The target is a type II toxin-antitoxin system RelE/ParE family toxin from Actinomycetes.

Target sequence: MPERQIRFPEQAWQQVEALPQRLRWTVQRAIFHLLDEPVPTLADPFPPGDPLPGAYELHLPADGVTIWYVVTPHDGNEVISIQLVRVDT

Starting nanobody, numbered sequentially along the chain: QVQLVESGGGSVQAGGSLRLSCAASGTTLSRYFMGWFRQAPGKEREGVAALSGSGRFIYYADSVKGRFTVSLDNAKNTVYLQMNSLKPEDTALYYCAAVDEGGDLLFFKSDDAYWGQGTQVTVSA

A model of the two together, with the target as the first chain:
């Protein structure tokens, strides 16, 4: 079973930091779940129509949040880089 | 209860290195999110680096990436911040903090976080 690590670029970290506390918890749990299931049911390849390798968009529709992330293989393991955390209007 | 004690601060010239230590008592850090924060006079406290005790989470601020390394020594229950290529802009009071892994990832805004007393780092031009 591959070992996985979450990496947070500063921009994505700051986006999570700016969320209301309730959403931060929900987003945190969704992101950490990717360690166990990197492509869950609510994740779609991203961008639509011409996806980048390993790029996904995770949808949290009940909360109005979308998370763009990239899964990259690394020495038989995987690194999950959180690229963007967006509140949907 | 959980107590965090920082050490290793001091004065150094630009380009130098320091290693900060944060020794924990009252718990094992393996089930914690841990981080280093800093505050310069007249500025807000900012996150510098963070990791989870499991090693499955790592964060570095852009201003320190490539120069600073955060690590955990489980045997000593101690978190380190290795600071290389120090700049005068790194001058600040450095704090270590920890929050239970079930807590808020951004624990510097959480009431549940444990904080150390801080250790001063001064970098001369």
């Amino acid at each position: 079973m591959p070992e996985r690590q979450i990496r947070f670029p500063e921009q994505a970290w700051q986006q999570v930091e700016a969320l209301p506390q309730r959403l931060r918890w929900t987003v945190q749990r969704a992101i950490f779940h990717l360690l166990d299931e990197p492509v869950p049911t609510l994740a779609d390849p991203f961008p639509p129509g011409d996806p980048l390798p390993g790029a996904y968009e995770l949808h949290l529709p009940a909360d109005g949040v979308t998370i763009w992330y990239v899964v990259t293989p690394h020495d038989g393991n995987e690194v999950i880089s959180i690229q963007l955390v967006r509140v949907d209007t | 209860q959980v107590q965090l004690v920082e050490s290793g601060g001091g004065s150094v010239q630009a380009g130098g290195s320091l290693r900060l230590s944060c020794a924990a008592s009252g718990t094992t850090l393996s089930r914690y999110f841990m981080g280093w924060f800093r505050q310069a006079p007249g500025k807000e406290r900012e996150g510098v680096a963070a990791l989870s005790g499991s090693g499955r989470f790592i964060y570095y601020a852009d201003s320190v990436k490539g120069r600073f390394t955060v690590s955990l020594d489980n045997a000593k229950n101690t978190v380190y911040l290795q600071m290389n290529s120090l700049k005068p802009e790194d001058t600040a009071l450095y704090y270590c903090a920890a929050v239970d892994e079930g807590g808020d990832l951004l624990f510097f805004k959480s009431d549940d976080a444990y904080w150390g007393q801080g250790t001063q780092v001064t970098v001369s031009a």

All structures and binding effects here are model predictions, so experiments might show something different.

## Mutant 1: CDR1 and CDR2

Problem: What does Phe33→Ile/Arg56→Glu do to the starting nanobody?

Solution: It is predicted to impair binding. Originally, Phe33 rests against target Phe32, while Arg56 touches target Leu35 and forms a backbone hydrogen bond with target Ile6. The mutant has no reliable pose, so its contacts are unknown. The starting sequence remains the working design.

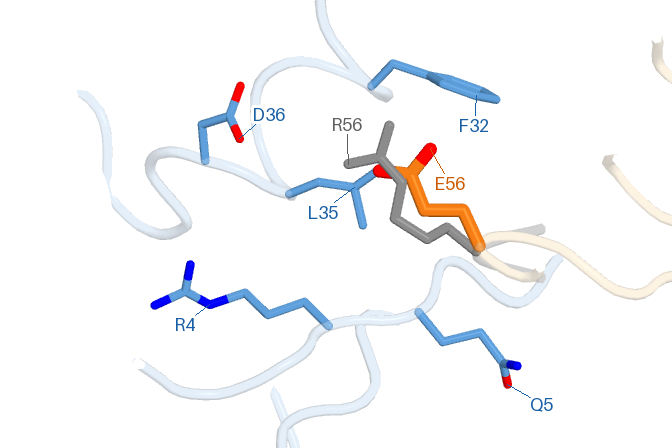
Arg56→Glu overlaid on the earlier pose near target Gln5 and Leu35, with the old side chain gray, the new orange and target residues blue. In every panel, a dashed line is a polar contact in that particular model; the text follows the consensus of the predictions, so the two can differ.

## Mutant 2: CDR2 and CDR3

Problem: How does Phe57→Met/Tyr59→Leu/Leu106→Ile fare?

Solution: The result is a predicted loss, with no dependable pose. All three original residues touch target Trp13, and both aromatics also meet target Phe8. Reshaping them together may loosen the fit around these rings.

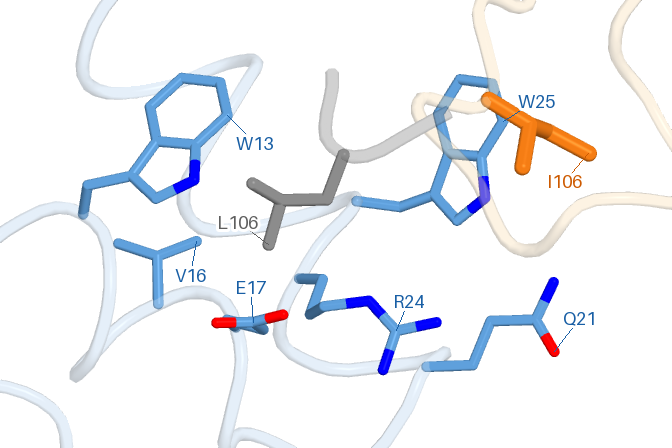
Leu106→Ile overlaid on the earlier pose near target Trp13, Val16 and Glu17.

## Mutant 3: CDR3

Problem: What follows from Leu105→Ile/Leu106→Gln/Lys109→Asn?

Solution: By the model, this mutant is less likely to bind, and its placement is uncertain. Gln106 puts a polar group where leucine covers target Trp13 and Val16, and neutral Asn109 cannot keep lysine's salt bridge to target Glu17. Either could contribute, as could reshaping position 105.

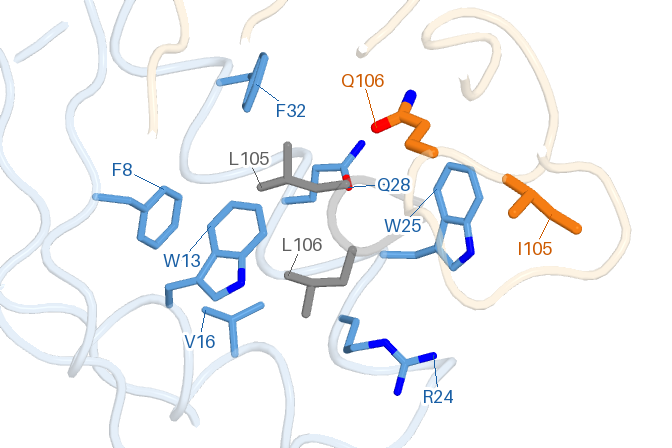
Leu105→Ile/Leu106→Gln overlaid on the earlier pose near target Trp13, Gln28 and Phe32.

## Mutant 4: CDR2

Problem: What is the effect of Gly55→Leu/Arg56→Thr?

Solution: The pair is predicted to improve binding and becomes the working design. Both new side chains reach target Pro2, while the backbone bonds to target Gln5 and Ile6 and the contact with target Leu35 persist. Covering proline's nonpolar ring plausibly helps.

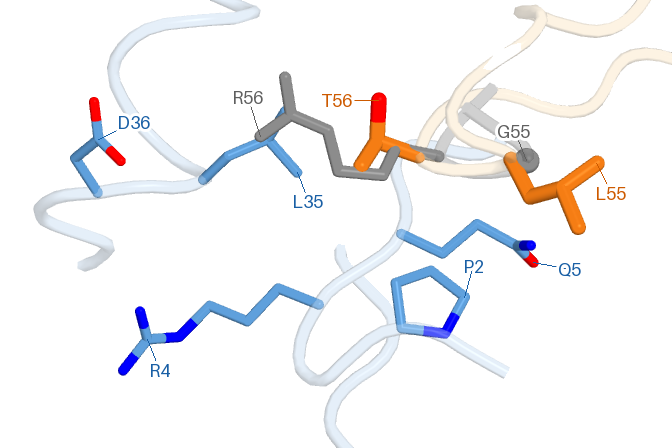
Gly55→Leu/Arg56→Thr beside target Pro2, Gln5 and Leu35.

## Mutant 5: CDR3

Problem: How does the working design respond to Leu105→Phe/Leu106→Ile?

Solution: A large predicted loss follows, and the model cannot place the mutant reliably. Leu105 lies against target Gln28 and Phe32, and Leu106 against target Trp13 and Val16. Both replacements are hydrophobic, so shape may be the difficulty.

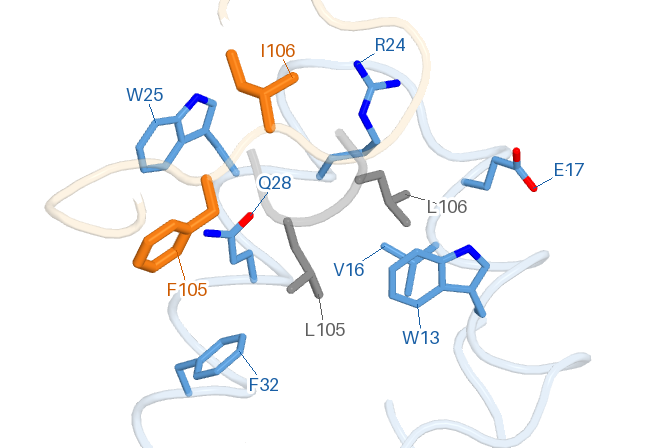
Leu105→Phe/Leu106→Ile overlaid on the earlier pose near target Trp13, Gln28 and Phe32.

## Mutant 6: CDR3

Problem: What does Leu106→Ile/Phe108→Arg do?

Solution: It is predicted to destabilize the complex greatly, leaving no clear pose. Phe108 has no steady contact to lose in the working design, but the mutant adds a charge there while reshaping the side chain on target Trp13 and Val16.

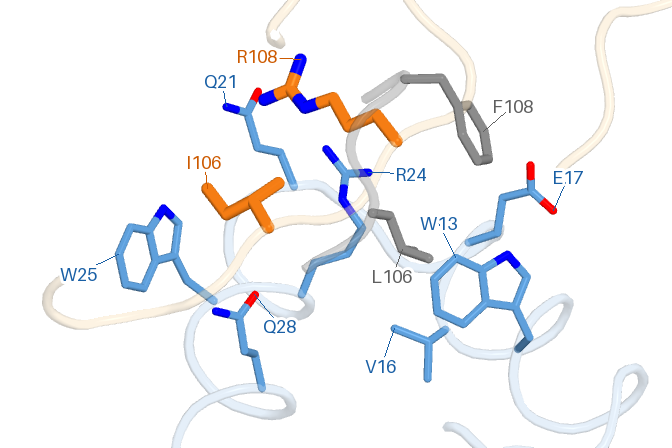
Leu106→Ile/Phe108→Arg overlaid on the earlier pose near target Trp13, Val16 and Arg24.

## Mutant 7: CDR2 and CDR3

Problem: How does Tyr59→Leu/Gly103→Met/Leu106→Ala fare?

Solution: The model finds it much less likely to bind and settles on no pose. Smaller side chains at 59 and 106 probably cover less of target Trp13. Methionine also adds bulk where the Gly103 backbone bonds to target Gln28.

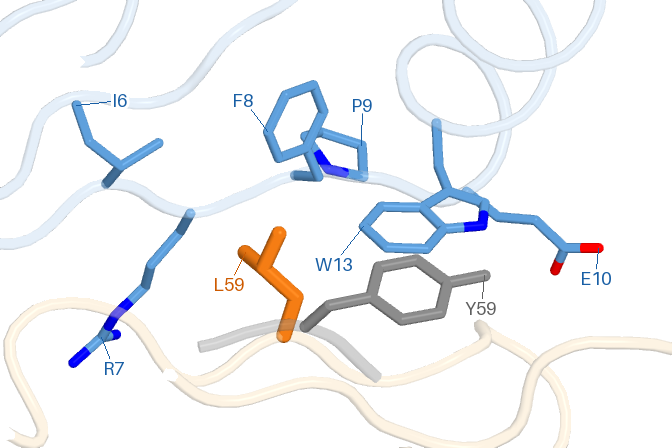
Tyr59→Leu overlaid on the earlier pose near target Phe8, Glu10 and Trp13.

## Mutant 8: CDR2 and CDR3

Problem: What comes of Phe57→Leu/Leu106→Ile/Phe108→Arg?

Solution: This is a large predicted loss, without a trustworthy pose. Phe57 nestles among target Ile6, Phe8, Trp13 and Phe32. The other two mutations already fare badly in mutant 6, so this says little about leucine at 57.

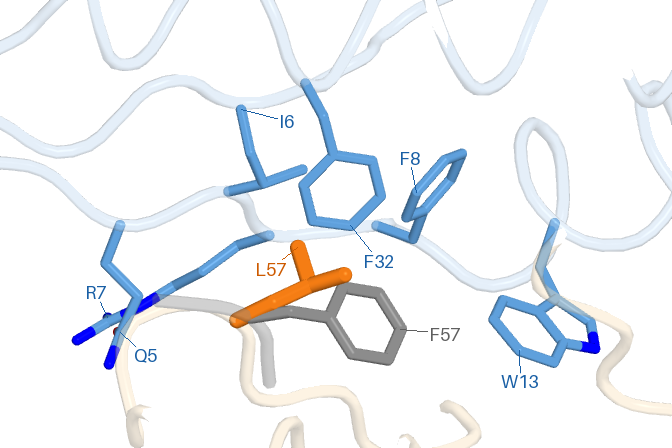
Phe57→Leu overlaid on the earlier pose near target Phe8, Trp13 and Phe32.

## Mutant 9: CDR2 and CDR3

Problem: What is the effect of Leu55→His/Phe57→Asp/Gly102→Gln?

Solution: Binding is predicted to be severely impaired, and the pose is unresolved. Leu55 covers target Pro2, while Gly102 only grazes target Trp25. Asp57 is a likely culprit, since burying a charge among target Phe8, Trp13 and Phe32 would be costly.

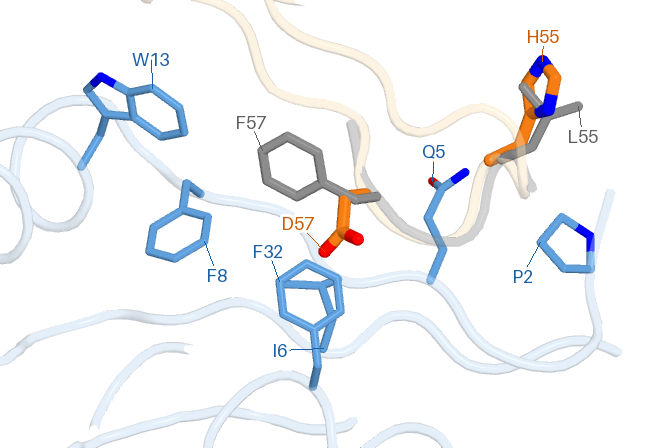
Leu55→His/Phe57→Asp overlaid on the earlier pose near target Pro2, Phe8 and Phe32.

## Mutant 10: CDR3

Problem: What follows from Leu105→Asn/Leu106→Phe/Lys109→Gly?

Solution: The model predicts a large loss and offers no firm placement. Polar asparagine may suit target Phe32 poorly, phenylalanine may crowd target Trp13 and Val16, and glycine removes the side chain that touches target Glu17.

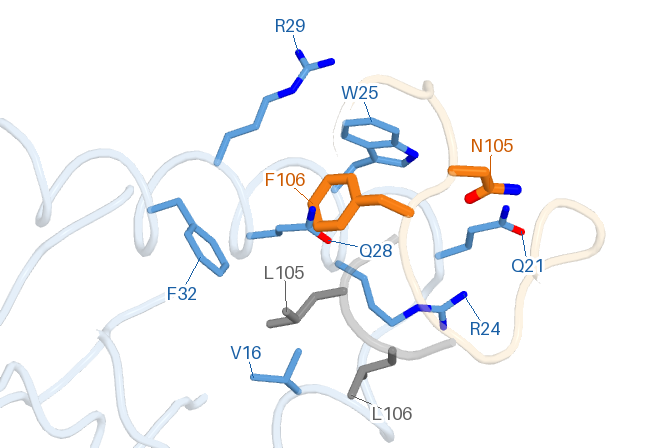
Leu105→Asn/Leu106→Phe overlaid on the earlier pose near target Val16, Gln28 and Phe32.

## Mutant 11: CDR2 and CDR3

Problem: How does Thr56→Asn/Glu101→Lys/Gly103→Asp fare?

Solution: It is far less likely to bind, by the model, and has no reliable pose. Asparagine lacks the methyl group threonine can offer target Pro2 and Leu35. Glu101 makes no steady contact, but replacing Gly103 could strain the backbone that bonds to target Gln28.

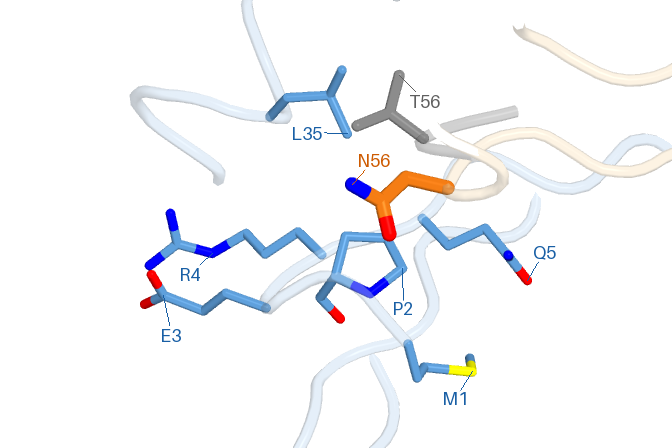
Thr56→Asn overlaid on the earlier pose near target Pro2 and Leu35.

## Mutant 12: CDR2 and CDR3

Problem: What does Phe57→Leu/Leu105→Phe/Phe107→Pro do?

Solution: It is predicted to stabilize the complex and is carried forward. Leu57 keeps target Phe8, Trp13 and Phe32 but releases Ile6, and Phe105 preserves the contacts with target Gln28 and Phe32. Pro107 meets target Glu17 and Arg24, where phenylalanine had no steady contact.

Elsewhere, binder Ala50 gains target Trp13 and binder Asp104 settles against target Arg24, while binder Leu55 and Lys109 leave target Pro2 and Glu17, respectively. Proline may stiffen CDR3 usefully, though no mutation is tested alone.

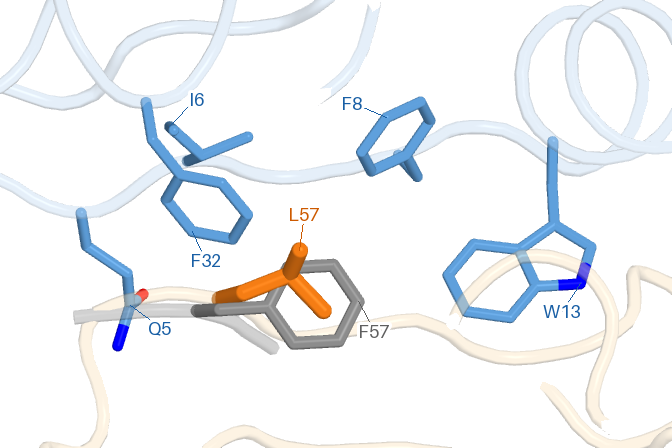
Phe57→Leu among target Phe8, Trp13 and Phe32.

## Mutant 13: CDR2 and CDR3

Problem: What comes of Thr56→Met/Ile58→Ser/Pro107→His?

Solution: A steep predicted loss results, with no dependable pose. Thr56 and Ile58 bond through their backbones to the target strand around Ile6. Both are β-branched, which favors an extended backbone, so replacing them may weaken that pairing. Histidine also removes proline's constraint beside target Glu17 and Arg24.

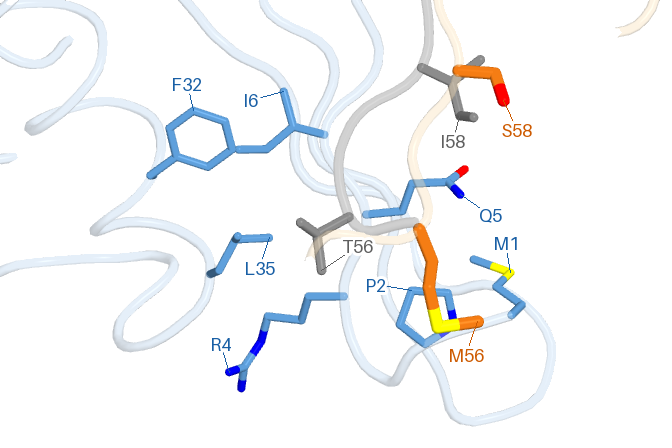
Thr56→Met/Ile58→Ser overlaid on the earlier pose near target Gln5, Ile6 and Leu35.

## Mutant 14: CDR3

Problem: What is the effect of Asp104→Gly/Leu106→Ile/Phe108→Arg?

Solution: The complex is predicted to be strongly destabilized. Gly104 gives up the salt bridge to target Arg24. Ile106 keeps target Trp13 and Val16 but loses target Phe8 and the backbone bond to Arg24.

Where Phe108 only brushed target Trp13, Arg108 bonds to the backbone of target Glu17 but lies close to target Arg24, probably repelling it. Binder Pro107 loses its contacts too.

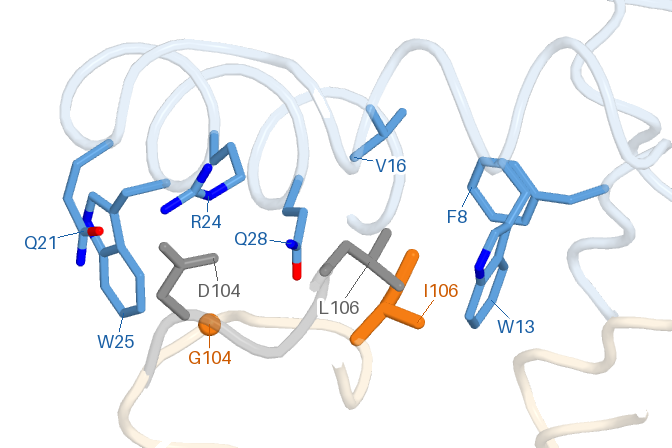
Asp104→Gly/Leu106→Ile near target Trp13, Val16 and Arg24.

## Mutant 15: CDR1 and CDR3

Problem: How does Arg31→Thr/Leu106→Ile/Asp112→Tyr fare?

Solution: It brings a large predicted gain and becomes the working design. Ile106 keeps target Phe8, Trp13 and the backbone bond to Arg24, trades Val16 for Gln28 and Phe32, and adds a backbone bond to Gln28. Binder Asp104 leaves its salt bridge with target Arg24 to lie against target Arg29 and Phe32. Binder Phe105 loosens from target Gln28, and binder Leu55 regains target Pro2.

Positions 31 and 112 make no steady contact before or after. Since Leu106→Ile also appears in several predicted losses, they may help indirectly, perhaps by letting CDR3 reseat.

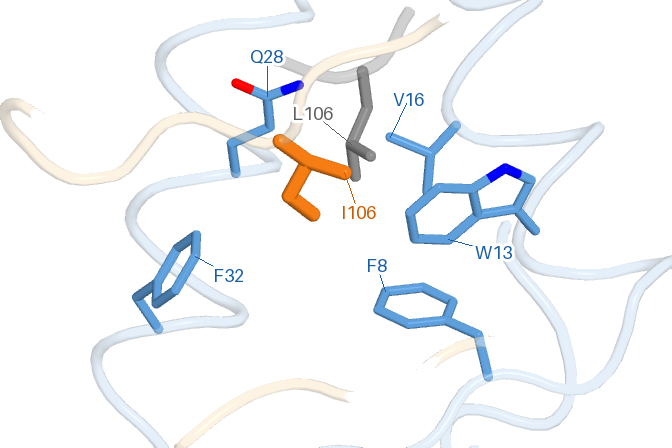
Leu106→Ile among target Phe8, Trp13, Gln28 and Phe32.

## Mutant 16: CDR2 and CDR3

Problem: What follows from Ile58→Val/Phe105→Leu/Phe108→Leu?

Solution: The combination is predicted to impair binding. Val58 loses the backbone bond to target Phe8. Phe108 now spans target Trp13, Val16, Glu17 and Arg24, whereas leucine reaches only the last two, and binder Asp104 leaves target Arg29. Leu105 sits closer to target Trp25 and Gln28 than phenylalanine does, but apparently cannot compensate.

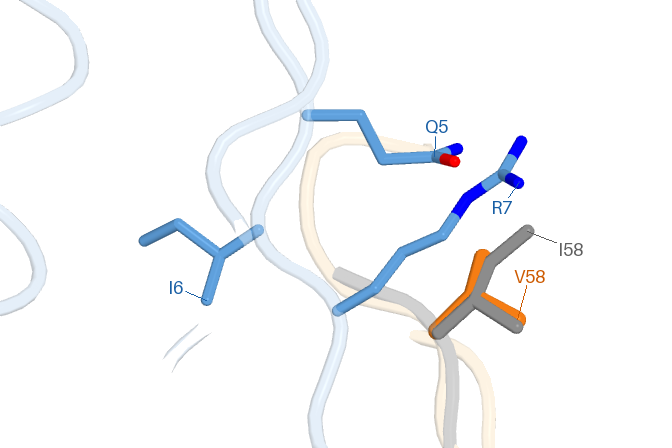
Ile58→Val beside target Gln5, Ile6 and Arg7.

## Mutant 17: CDR2

Problem: What does Ala50→Gly/Thr56→Ser do?

Solution: By the model, the mutant is much less likely to bind, and its pose is uncertain. Each mutation removes a methyl group, one facing target Trp13 and the other from the residue against target Pro2 and Leu35. Poorer packing and a more flexible CDR2 could both contribute.

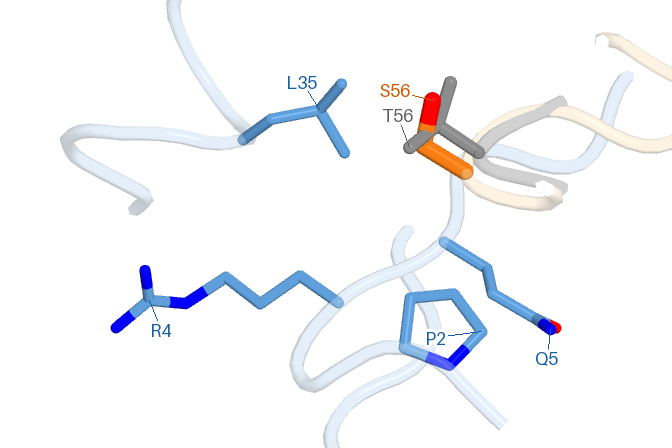
Thr56→Ser near target Pro2, Gln5 and Leu35.

## Mutant 18: CDR2 and CDR3

Problem: What comes of Leu55→Ile/Ile106→Tyr/Phe108→Leu?

Solution: The outcome is a large predicted loss, with no secure placement. Tyrosine may be too bulky for isoleucine's niche among target Phe8, Trp13, Gln28 and Phe32. The mutant also removes the Phe108 ring from target Trp13 and Val16 and reshapes the side chain on target Pro2.

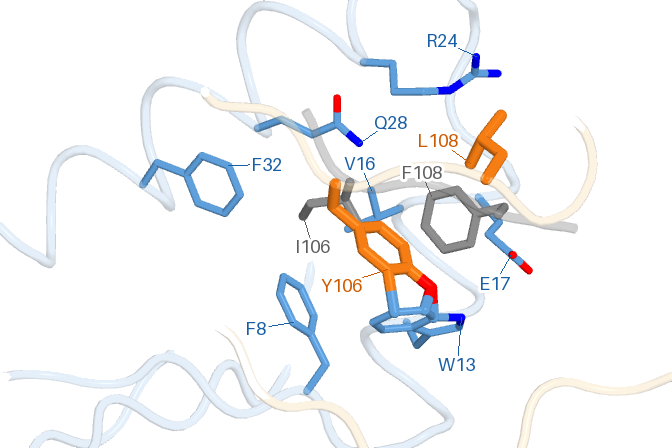
Ile106→Tyr/Phe108→Leu near target Phe8, Trp13, Val16 and Phe32.

## Mutant 19: CDR2 and CDR3

Problem: How does Ile58→Leu/Tyr59→Thr/Asp111→Glu fare?

Solution: It is predicted to impair binding greatly, and no clear pose emerges. Threonine is probably too short to replace Tyr59 across target Phe8, Glu10 and Trp13. Leu58 may disturb the strand pairing, and glutamate lengthens the side chain that forms a salt bridge with target Arg24.

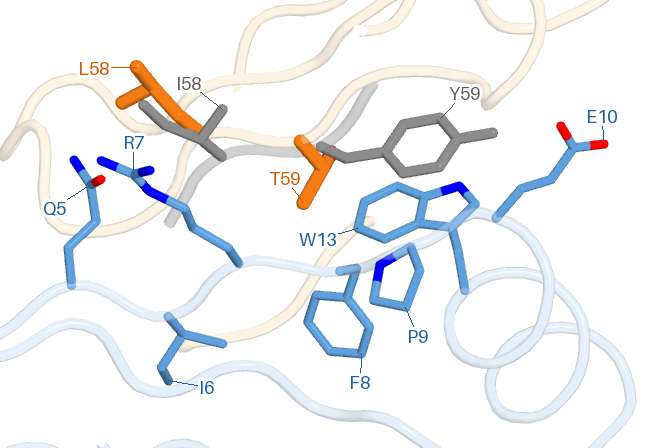
Ile58→Leu/Tyr59→Thr overlaid on the earlier pose near target Ile6, Phe8, Glu10 and Trp13.

## What the target wants

The best design is mutant 15, which also carries the mutations of mutants 4 and 12. It shows a large predicted gain over the start, with a confidently modelled interface.

Final sequence: QVQLVESGGGSVQAGGSLRLSCAASGTTLSTYFMGWFRQAPGKEREGVAALSGSLTLIYYADSVKGRFTVSLDNAKNTVYLQMNSLKPEDTALYYCAAVDEGGDFIPFKSDYAYWGQGTQVTVSA

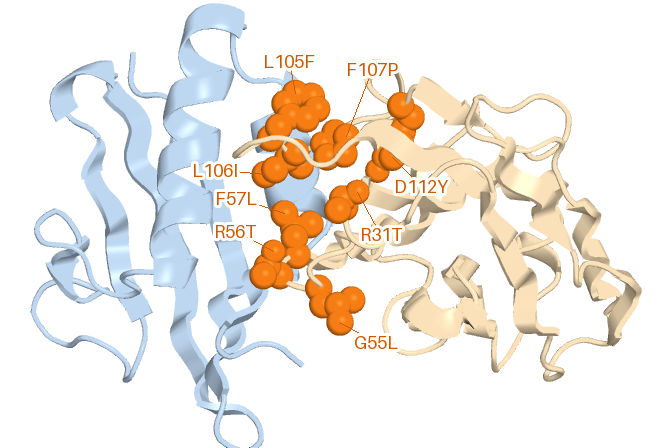
The final complex, with the target pale blue, the binder pale orange and side chains that differ from the start as orange spheres.

The predictions favor hydrophobic cover for target Phe8, Trp13 and Phe32: medium aliphatic side chains at binder positions 57 and 106, aromatics at 59 and 108, and alanine at 50. In CDR2 they favor β-branched Thr56 and Ile58, whose backbones pair with the target strand, and Leu55 against target Pro2. In CDR3 they favor acidic residues near the target's arginines, with Asp104 by Arg29 and Asp111 bridging to Arg24.

Combinations to avoid, by the model, put a charge at 57 or arginine at 108, make 106 polar, tiny or aromatic, or shrink 56, 58 or 59. Every mutant changes several residues, so these preferences are inferences, and the same mutation can fare differently with different partners.